The target is a MazF family transcriptional regulator.

Target sequence: MSEDTEVRRGDVVIVRLDPAEGHEMKKTRPAVVVQNDVGNKNASTTIVAPATGTYRGYPFEVLVEAAKSPFEKDSSIRLDQVRVVSIEKRIHSVLGSLDTETMEAVDEALKLSLGLD

Starting binder sequence: SEIEEKAAFFTDEERREKLRQLAELGKLSANSAYKIVQLGFAMTKEQALEFLTDLASPSILEVVEKAIEIVFSES

Predicted complex (target, then binder):
């Protein structure tokens, strides 16, 4: 059994986002797994929210300090940019997991972004 | 309209029609309806139910469940 393709909700991963369309974030970059673990265990795809170094201050963004997270630098998680990705083909590595408090902020930003609040 | 502006981002009529049907539910913004269609077409019905209903607040849950039924229905 290989451990290198398993992901859990709250994991910070390196994901290949190319090709992308329109205003979708591109490149290979850090992202946060936001799909629940029943889905992560049972499906070939997961859902990720990509991160970038630029924080714009919108409520659907979550700013995370590098010192308190697996990110190598301070990162803005973009909950307006969530994408479904193949675990096997697009996720290159798992850097670690976000803490509970950060994931609570992620959940609130997701609800806002998707109109689920 | 805001719905037709979002519909124009889809290249296929099936996604556009689903978006219009979601708009008729009356409690989803155009942006939310667009996102639900976009995500739903990339996942199974089981994934969509698990992801979206787990996130939805009680006040909008029935609308979200109806939206998922619409996205995964055959026309």
């Amino acid at each position: 059994m290989s451990e290198d393709t398993e992901v859990r909700r709250g994991d910070v991963v390196i994901v290949r986002l190319d090709p992308a369309e329109g205003h979708e974030m591109k490149k290979t970059r850090p992202a946060v797994v936001v799909q629940n673990d029943v889905g992560n265990k049972n499906a070939s795809t997961t859902i990720v929210a990509p991160a970038t170094g630029t924080y714009r201050g919108y409520p659907f963004e979550v700013l995370v300090e590098a010192a308190k997270s697996p990110f190598e630098k301070d990162s803005s998680i973009r909950l307006d940019q969530v994408r479904v990705v193949s675990i096997e083909k697009r996720i290159h590595s798992v850097l670690g997991s976000l803490d509970t408090e950060t994931m609570e902020a992620v959940d609130e930003a997701l609800k806002l972004s998707l109109g689920l609040d | 309209s805001e719905i037709e502006e979002k519909a124009a981002f889809f290249t296929d009529e099936e996604r556009r029609e689903k978006l219009r049907q979601l708009a008729e539910l009356g409690k989803l913004s155009a942006n939310s309806a667009y996102k639900i269609v976009q995500l739903g077409f990339a996942m199974t019905k089981e994934q969509a139910l698990e992801f979206l209903t787990d996130l939805a607040s009680p006040s909008i849950l029935e609308v979200v469940e109806k939206a998922i039924e619409i996205v995964f229905s055959e026309s």

All structures and outcomes here are computed, so each verdict reflects how a predicted interface is rated and none comes from a laboratory measurement.

## Trial 1: L28->S

The substitution L28->S, in a binder loop, is predicted to be deleterious relative to the starting design, which is the first parent. L28 has no steady contact with the target, yet with serine the binder can no longer be placed with confidence. Direct contacts do not explain this, though the leucine may help hold the loop in shape.

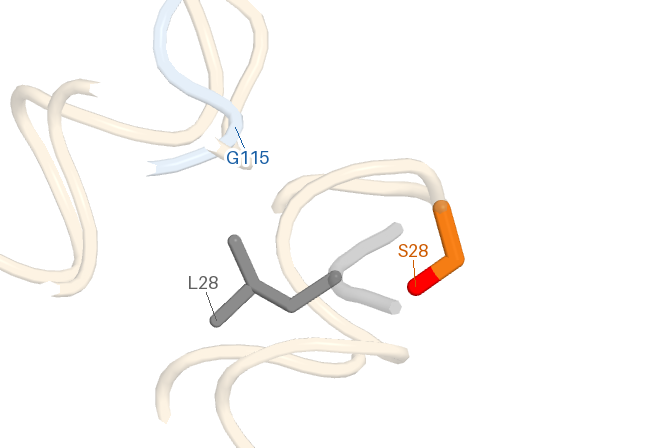
L28->S overlaid on the parent's pose, with the old side chain in gray, the new one in orange and target G115 in blue. The close-ups each come from a single predicted structure, whose polar contacts are dashed; the description keeps to bonds found in a majority of the models.

## Trial 2: I36->N

Predicted affinity decreases with I36->N in binder helix 3. The isoleucine makes no lasting target contact, but the variant lacks a reliable binding mode. A plausible inference is that I36 supports the binder's own hydrophobic packing, where a polar amide would fit poorly.

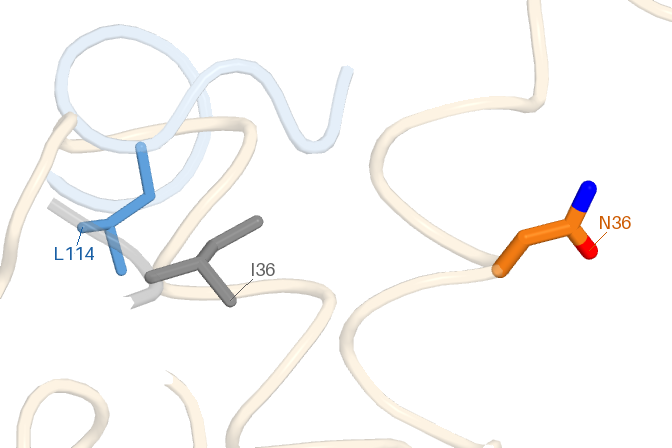
I36->N overlaid on the parent's pose, with target L114.

## Trial 3: S32->Y

The helix 3 variant S32->Y underperforms in silico. In the parent, S32 hydrogen-bonds to the backbone of target L114 and G115, whereas with tyrosine the arrangement of the complex becomes uncertain. A serine lying this close to the target's main chain probably leaves too little room for an aromatic ring.

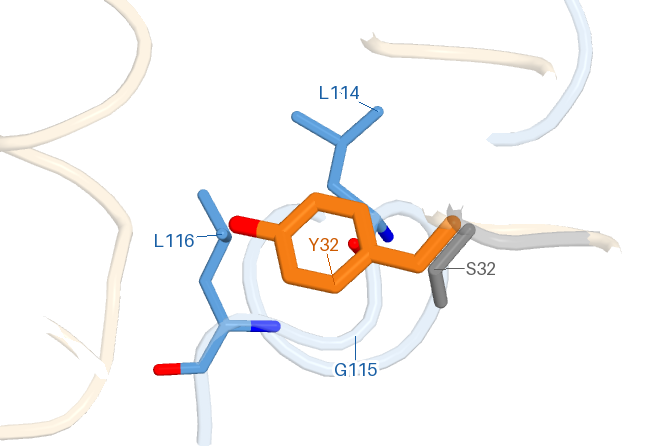
S32->Y overlaid on the parent's pose, with target L114, G115 and L116.

## Trial 4: I60->V

Shortening a helix 5 side chain with I60->V is predicted to be neutral. Both isoleucine and valine rest against target L116, so the extra carbon of isoleucine appears to add little. The parent keeps I60.

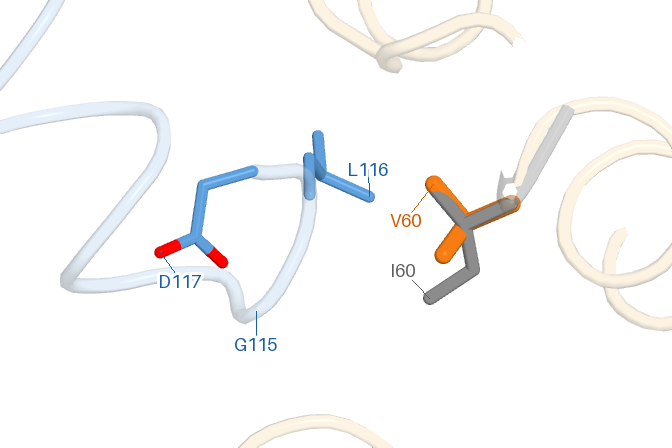
I60->V with target G115, L116 and D117.

## Trial 5: F51->Y

Predicted binding is weaker after F51->Y in binder helix 4. The phenylalanine sits in a largely hydrophobic patch formed by target V34, Q35, I47 and L110, and the tyrosine variant has no well-defined placement. Tyrosine adds only a hydroxyl, which suggests that the patch lacks either the space for that group or a partner to hydrogen-bond with it.

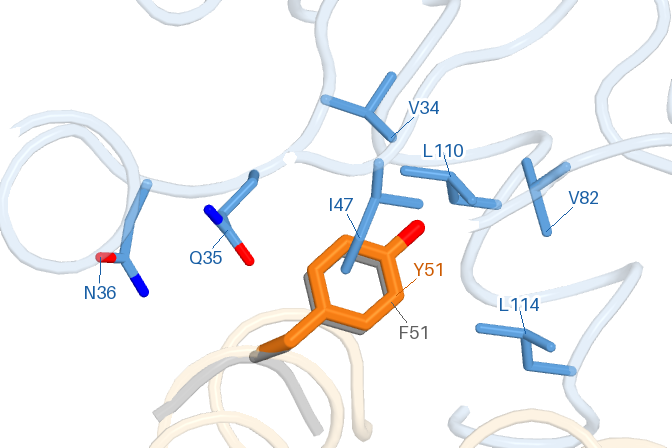
F51->Y overlaid on the parent's pose, with target residues including V34, Q35, I47 and L110.

## Trial 6: S59->D

S59->D, in helix 5, is predicted to be beneficial. The serine only grazes target D117, and the aspartate has no consistent target contact. The gains appear elsewhere: binder K35 forms hydrogen bonds to the backbone and side chain of target S113, and binder M43 comes to lie against target V84.

The effect therefore seems indirect. Aspartate is often favorable near the beginning of a helix and might steady this one, although the contacts do not establish that. The variant becomes the parent.

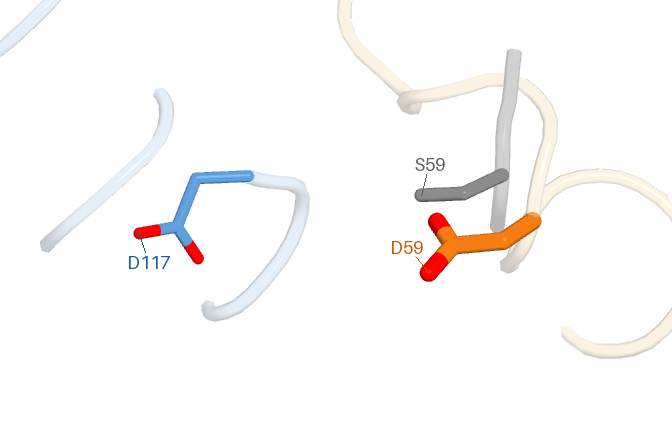
S59->D with target D117.

## Trial 7: E50->N

With E50->N in helix 4, predicted affinity increases greatly. The glutamate merely brushes target N36, V38 and G39, whereas the shorter, uncharged asparagine hydrogen-bonds to N36 in a target loop. Amides can both donate and accept hydrogen bonds, so asparagines pair well when the spacing allows.

Helix 3 also adjusts. Binder S32 gains packing against target L114 and a hydrogen bond to the backbone of target G115, while binder K35 trades its bonds to target S113 for the backbone of target D80. The new pairing may thus seat the whole binder better. E50->N is carried forward with S59->D.

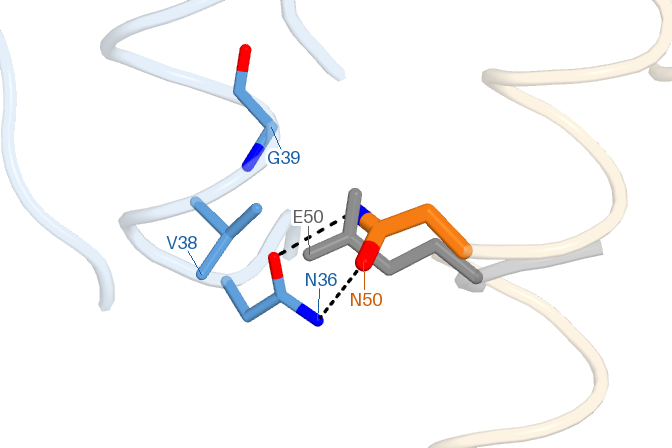
E50->N with target N36, V38 and G39.

## Trial 8: M43->Y

M43->Y, in the loop between binder helices 3 and 4, is predicted to be strongly deleterious. Methionine nestles against I47 and V84, both on target strands, and with tyrosine no dependable complex emerges. A slender, flexible side chain can probably adapt to this hydrophobic surface in a way that a rigid ring cannot.

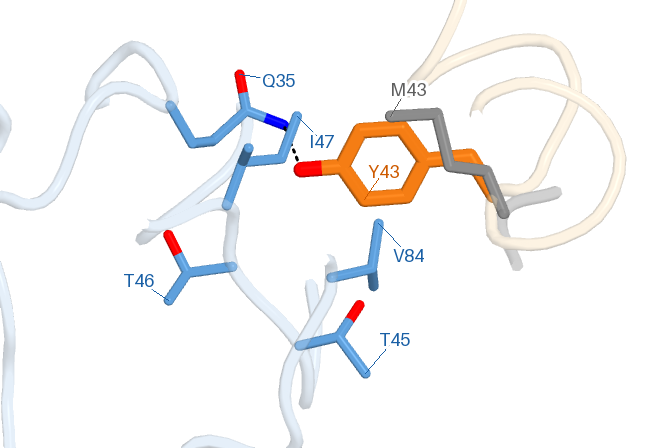
M43->Y with target Q35, T45, T46, I47 and V84.

## Trial 9: S32->M

Predicted binding is much weaker with S32->M. In the current parent, this helix 3 serine hydrogen-bonds to the backbone of target S113 and G115 and touches target L114. Methionine leaves the binder's position unresolved, as tyrosine does. Flexibility is evidently not enough here, and either added bulk or loss of the serine hydroxyl could be responsible.

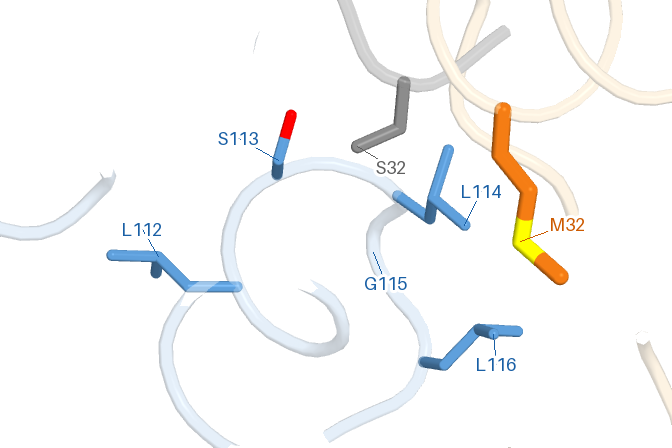
S32->M with target L112 through L116.

## Trial 10: M43->F

The loop variant M43->F underperforms by a wide margin in silico. The methionine's packing against target I47 and V84 gives way to an uncertain binding mode. Because phenylalanine lacks the hydroxyl of tyrosine and also fares badly, the ring itself is the likelier problem.

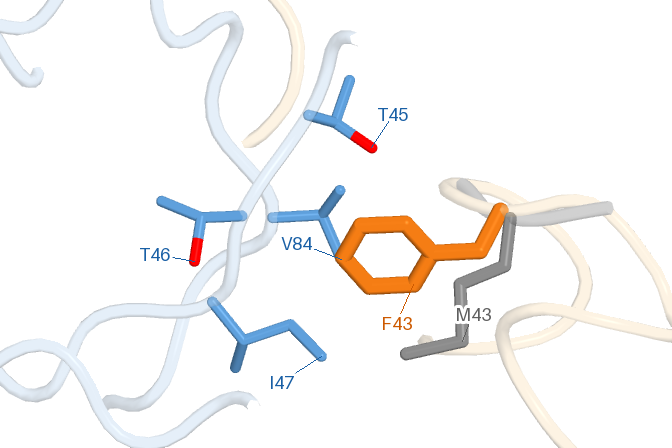
M43->F overlaid on the parent's pose, with target T45, T46, I47 and V84.

## Trial 11: N50->Q

Lengthening the helix 4 amide with N50->Q decreases predicted affinity. The hydrogen bond to target N36 is lost, and glutamine makes only glancing contact with target N36, V38 and G39. Binder Q47 gains contact with target A43, while binder S32 loses its packing against target L114.

Glutamine behaves much like the original glutamate, which has the same reach. This suggests that the advantage of asparagine depends on its length, beyond any effect of removing a charge.

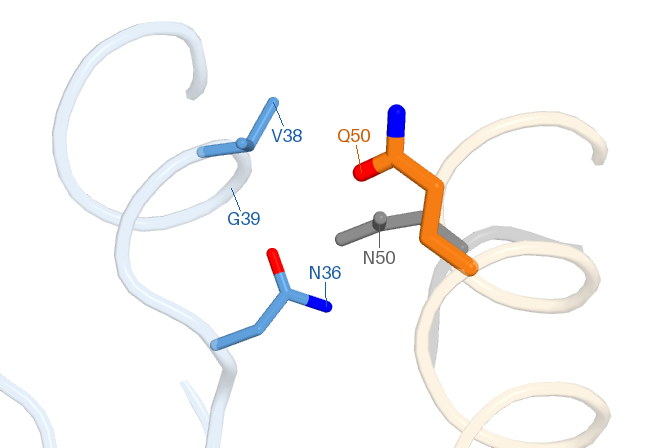
N50->Q with target N36, V38 and G39.

## Trial 12: K35->Y

A large decrease in predicted affinity follows K35->Y in helix 3. The lysine lies along target L114 and hydrogen-bonds to the backbone of target D80 and V82. Tyrosine preserves the L114 and D80 contacts but not the bond to V82.

Although binder N31 gains a bond to the backbone of target S113, binder S32 and M43 lose their packing against target L114 and V84, respectively, and binder Q38 loses its bond to target E24. The ring may displace its neighbors, and its hydroxyl cannot donate to several backbone carbonyls as the lysine ammonium group can.

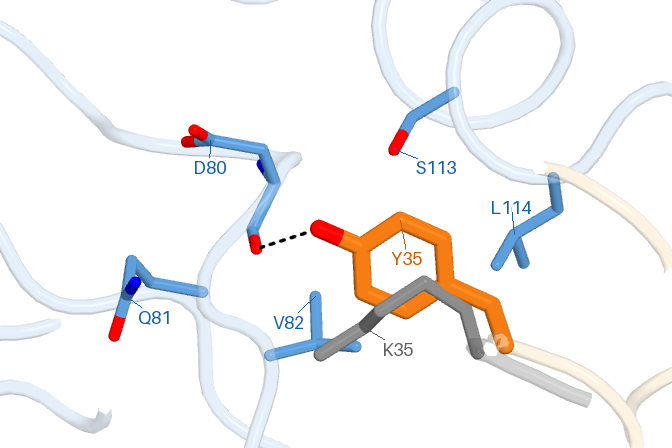
K35->Y with target D80, Q81, V82, S113 and L114.

## Trial 13: D54->S

D54->S, in helix 4, is predicted to be deleterious. Like binder N50, the aspartate hydrogen-bonds to target N36, which serine scarcely reaches. Binder S32 also loses its packing against target L114. The small, neutral hydroxyl appears to be a poor replacement for the carboxylate.

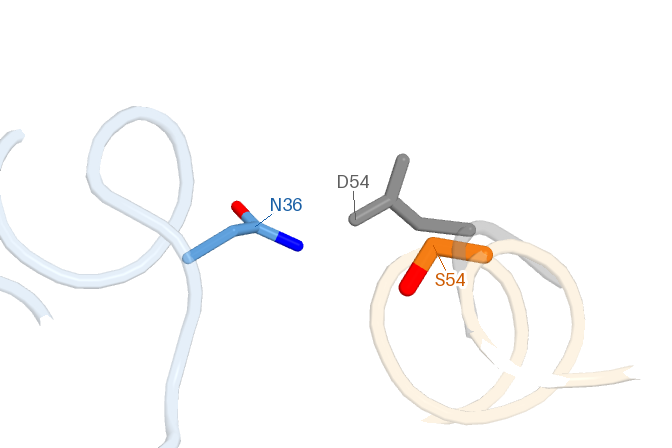
D54->S with target N36.

## Trial 14: M43->W

With M43->W, predicted binding is far weaker. The parent's loop methionine fits against target I47 and V84, but the tryptophan variant cannot be positioned reliably. Tyrosine, phenylalanine and tryptophan differ in polarity yet share an outcome, so shape probably limits what this site accepts.

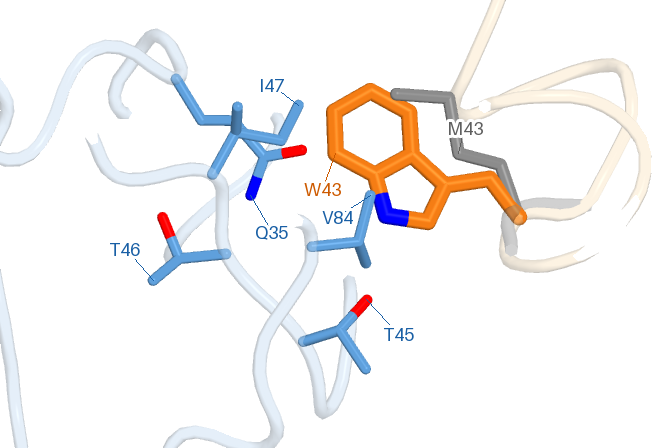
M43->W overlaid on the parent's pose, with target Q35, T45, T46, I47 and V84.

## Trial 15: S32->A

The S32->A variant performs about as well as the parent in silico. Alanine gives up the hydrogen bonds to the backbone of target S113 and G115 but stays against target L114, and binder N50 gains a backbone hydrogen bond with target N36. Set beside tyrosine and methionine, this result implies that small size matters more than the hydroxyl at this helix 3 position. The parent retains serine.

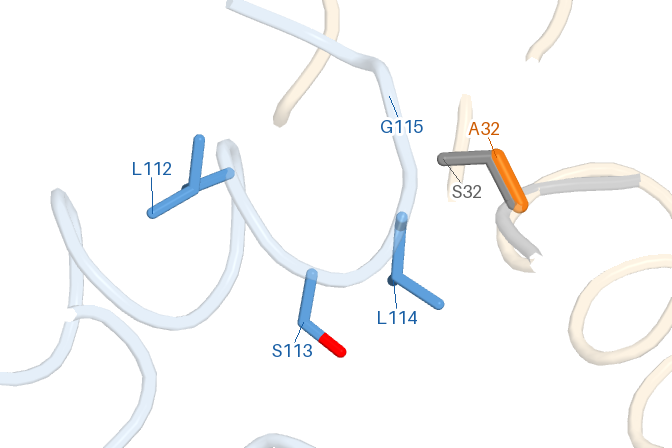
S32->A with target L112, S113, L114 and G115.

## Trial 16: D54->N

Predicted affinity decreases with D54->N. The aspartate's hydrogen bond to target N36 fades to a marginal contact, and binder S32 and F51 both lose packing against target L114. Asparagine is nearly the same size as aspartate, so this result and that of serine point to the charged carboxylate, a strong hydrogen-bond acceptor, as the useful feature.

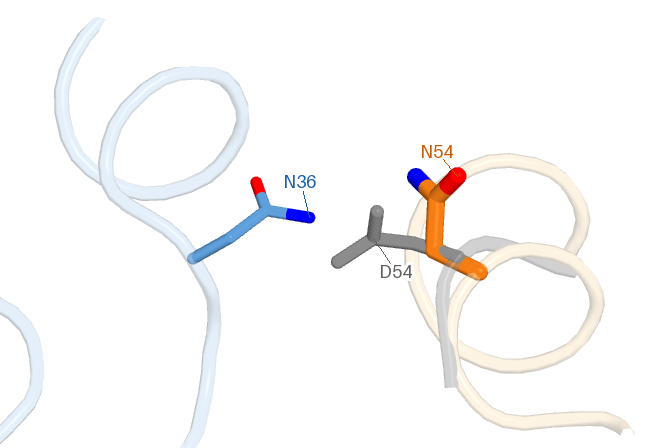
D54->N with target N36.

## Trial 17: I60->K

The helix 5 variant I60->K outperforms the parent in silico. Lysine keeps the isoleucine's contact with target L116 and adds a hydrogen bond to the backbone of target D117. Binder L28 and L52 also gain contacts with target G115 and L116, respectively. In exchange, binder K35 loses its bond to the backbone of target D80, and binder Q47 its bonds to target Q35 and T45.

Lysine probably suits this site because its hydrocarbon stem supplies the packing that isoleucine and valine offer, while its positive tip reaches the acidic end of the target chain. The substitution is kept.

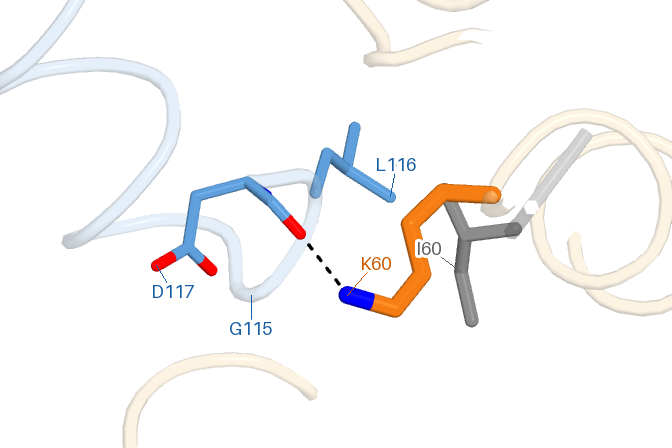
I60->K with target G115, L116 and D117.

## The resulting design

The best design of the series carries E50->N/S59->D/I60->K. It far outperforms the starting design in silico, and its interface is predicted with confidence.

Final binder sequence: SEIEEKAAFFTDEERREKLRQLAELGKLSANSAYKIVQLGFAMTKEQALNFLTDLASPDKLEVVEKAIEIVFSES

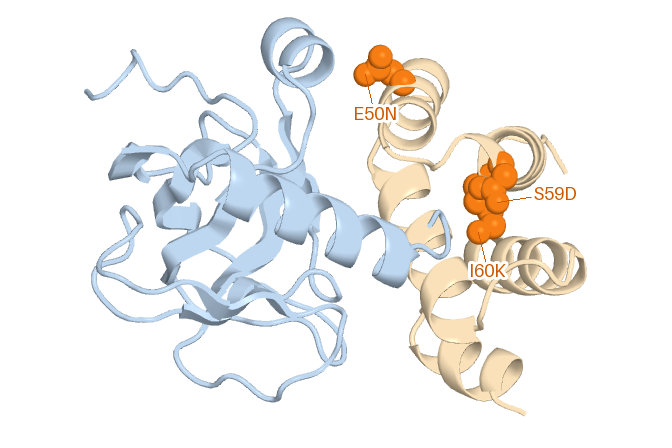
The final complex, with the target in pale blue, the binder in pale orange and the E50->N/S59->D/I60->K side chains as orange spheres.

The predictions favor a binder that covers the target's hydrophobic surface with closely fitting side chains: flexible M43 against target I47 and V84, and F51 against target Q35 and I47. Binder L39, A42 and L55 extend this packing, though no trial varies them. Near target L114, the preference is for a small residue, serine or alanine, at binder position 32 and for lysine over tyrosine at position 35.

The favored polar contacts depend on reach and charge. Target N36 is best served by asparagine at binder position 50 and aspartate at 54. The target's terminal L116 and D117, already held by binder S57, favor a lysine at binder position 60 that can both pack and hydrogen-bond. Aspartate at binder position 59 appears to help indirectly.

In the binder, the predictions argue against aromatic rings at 35 and 43, bulk at 32, an added hydroxyl at 51, longer side chains at 50 and neutral replacements at 54. They also disfavor polar replacements for L28 and I36, which seem to matter even when they make no steady contact with the target.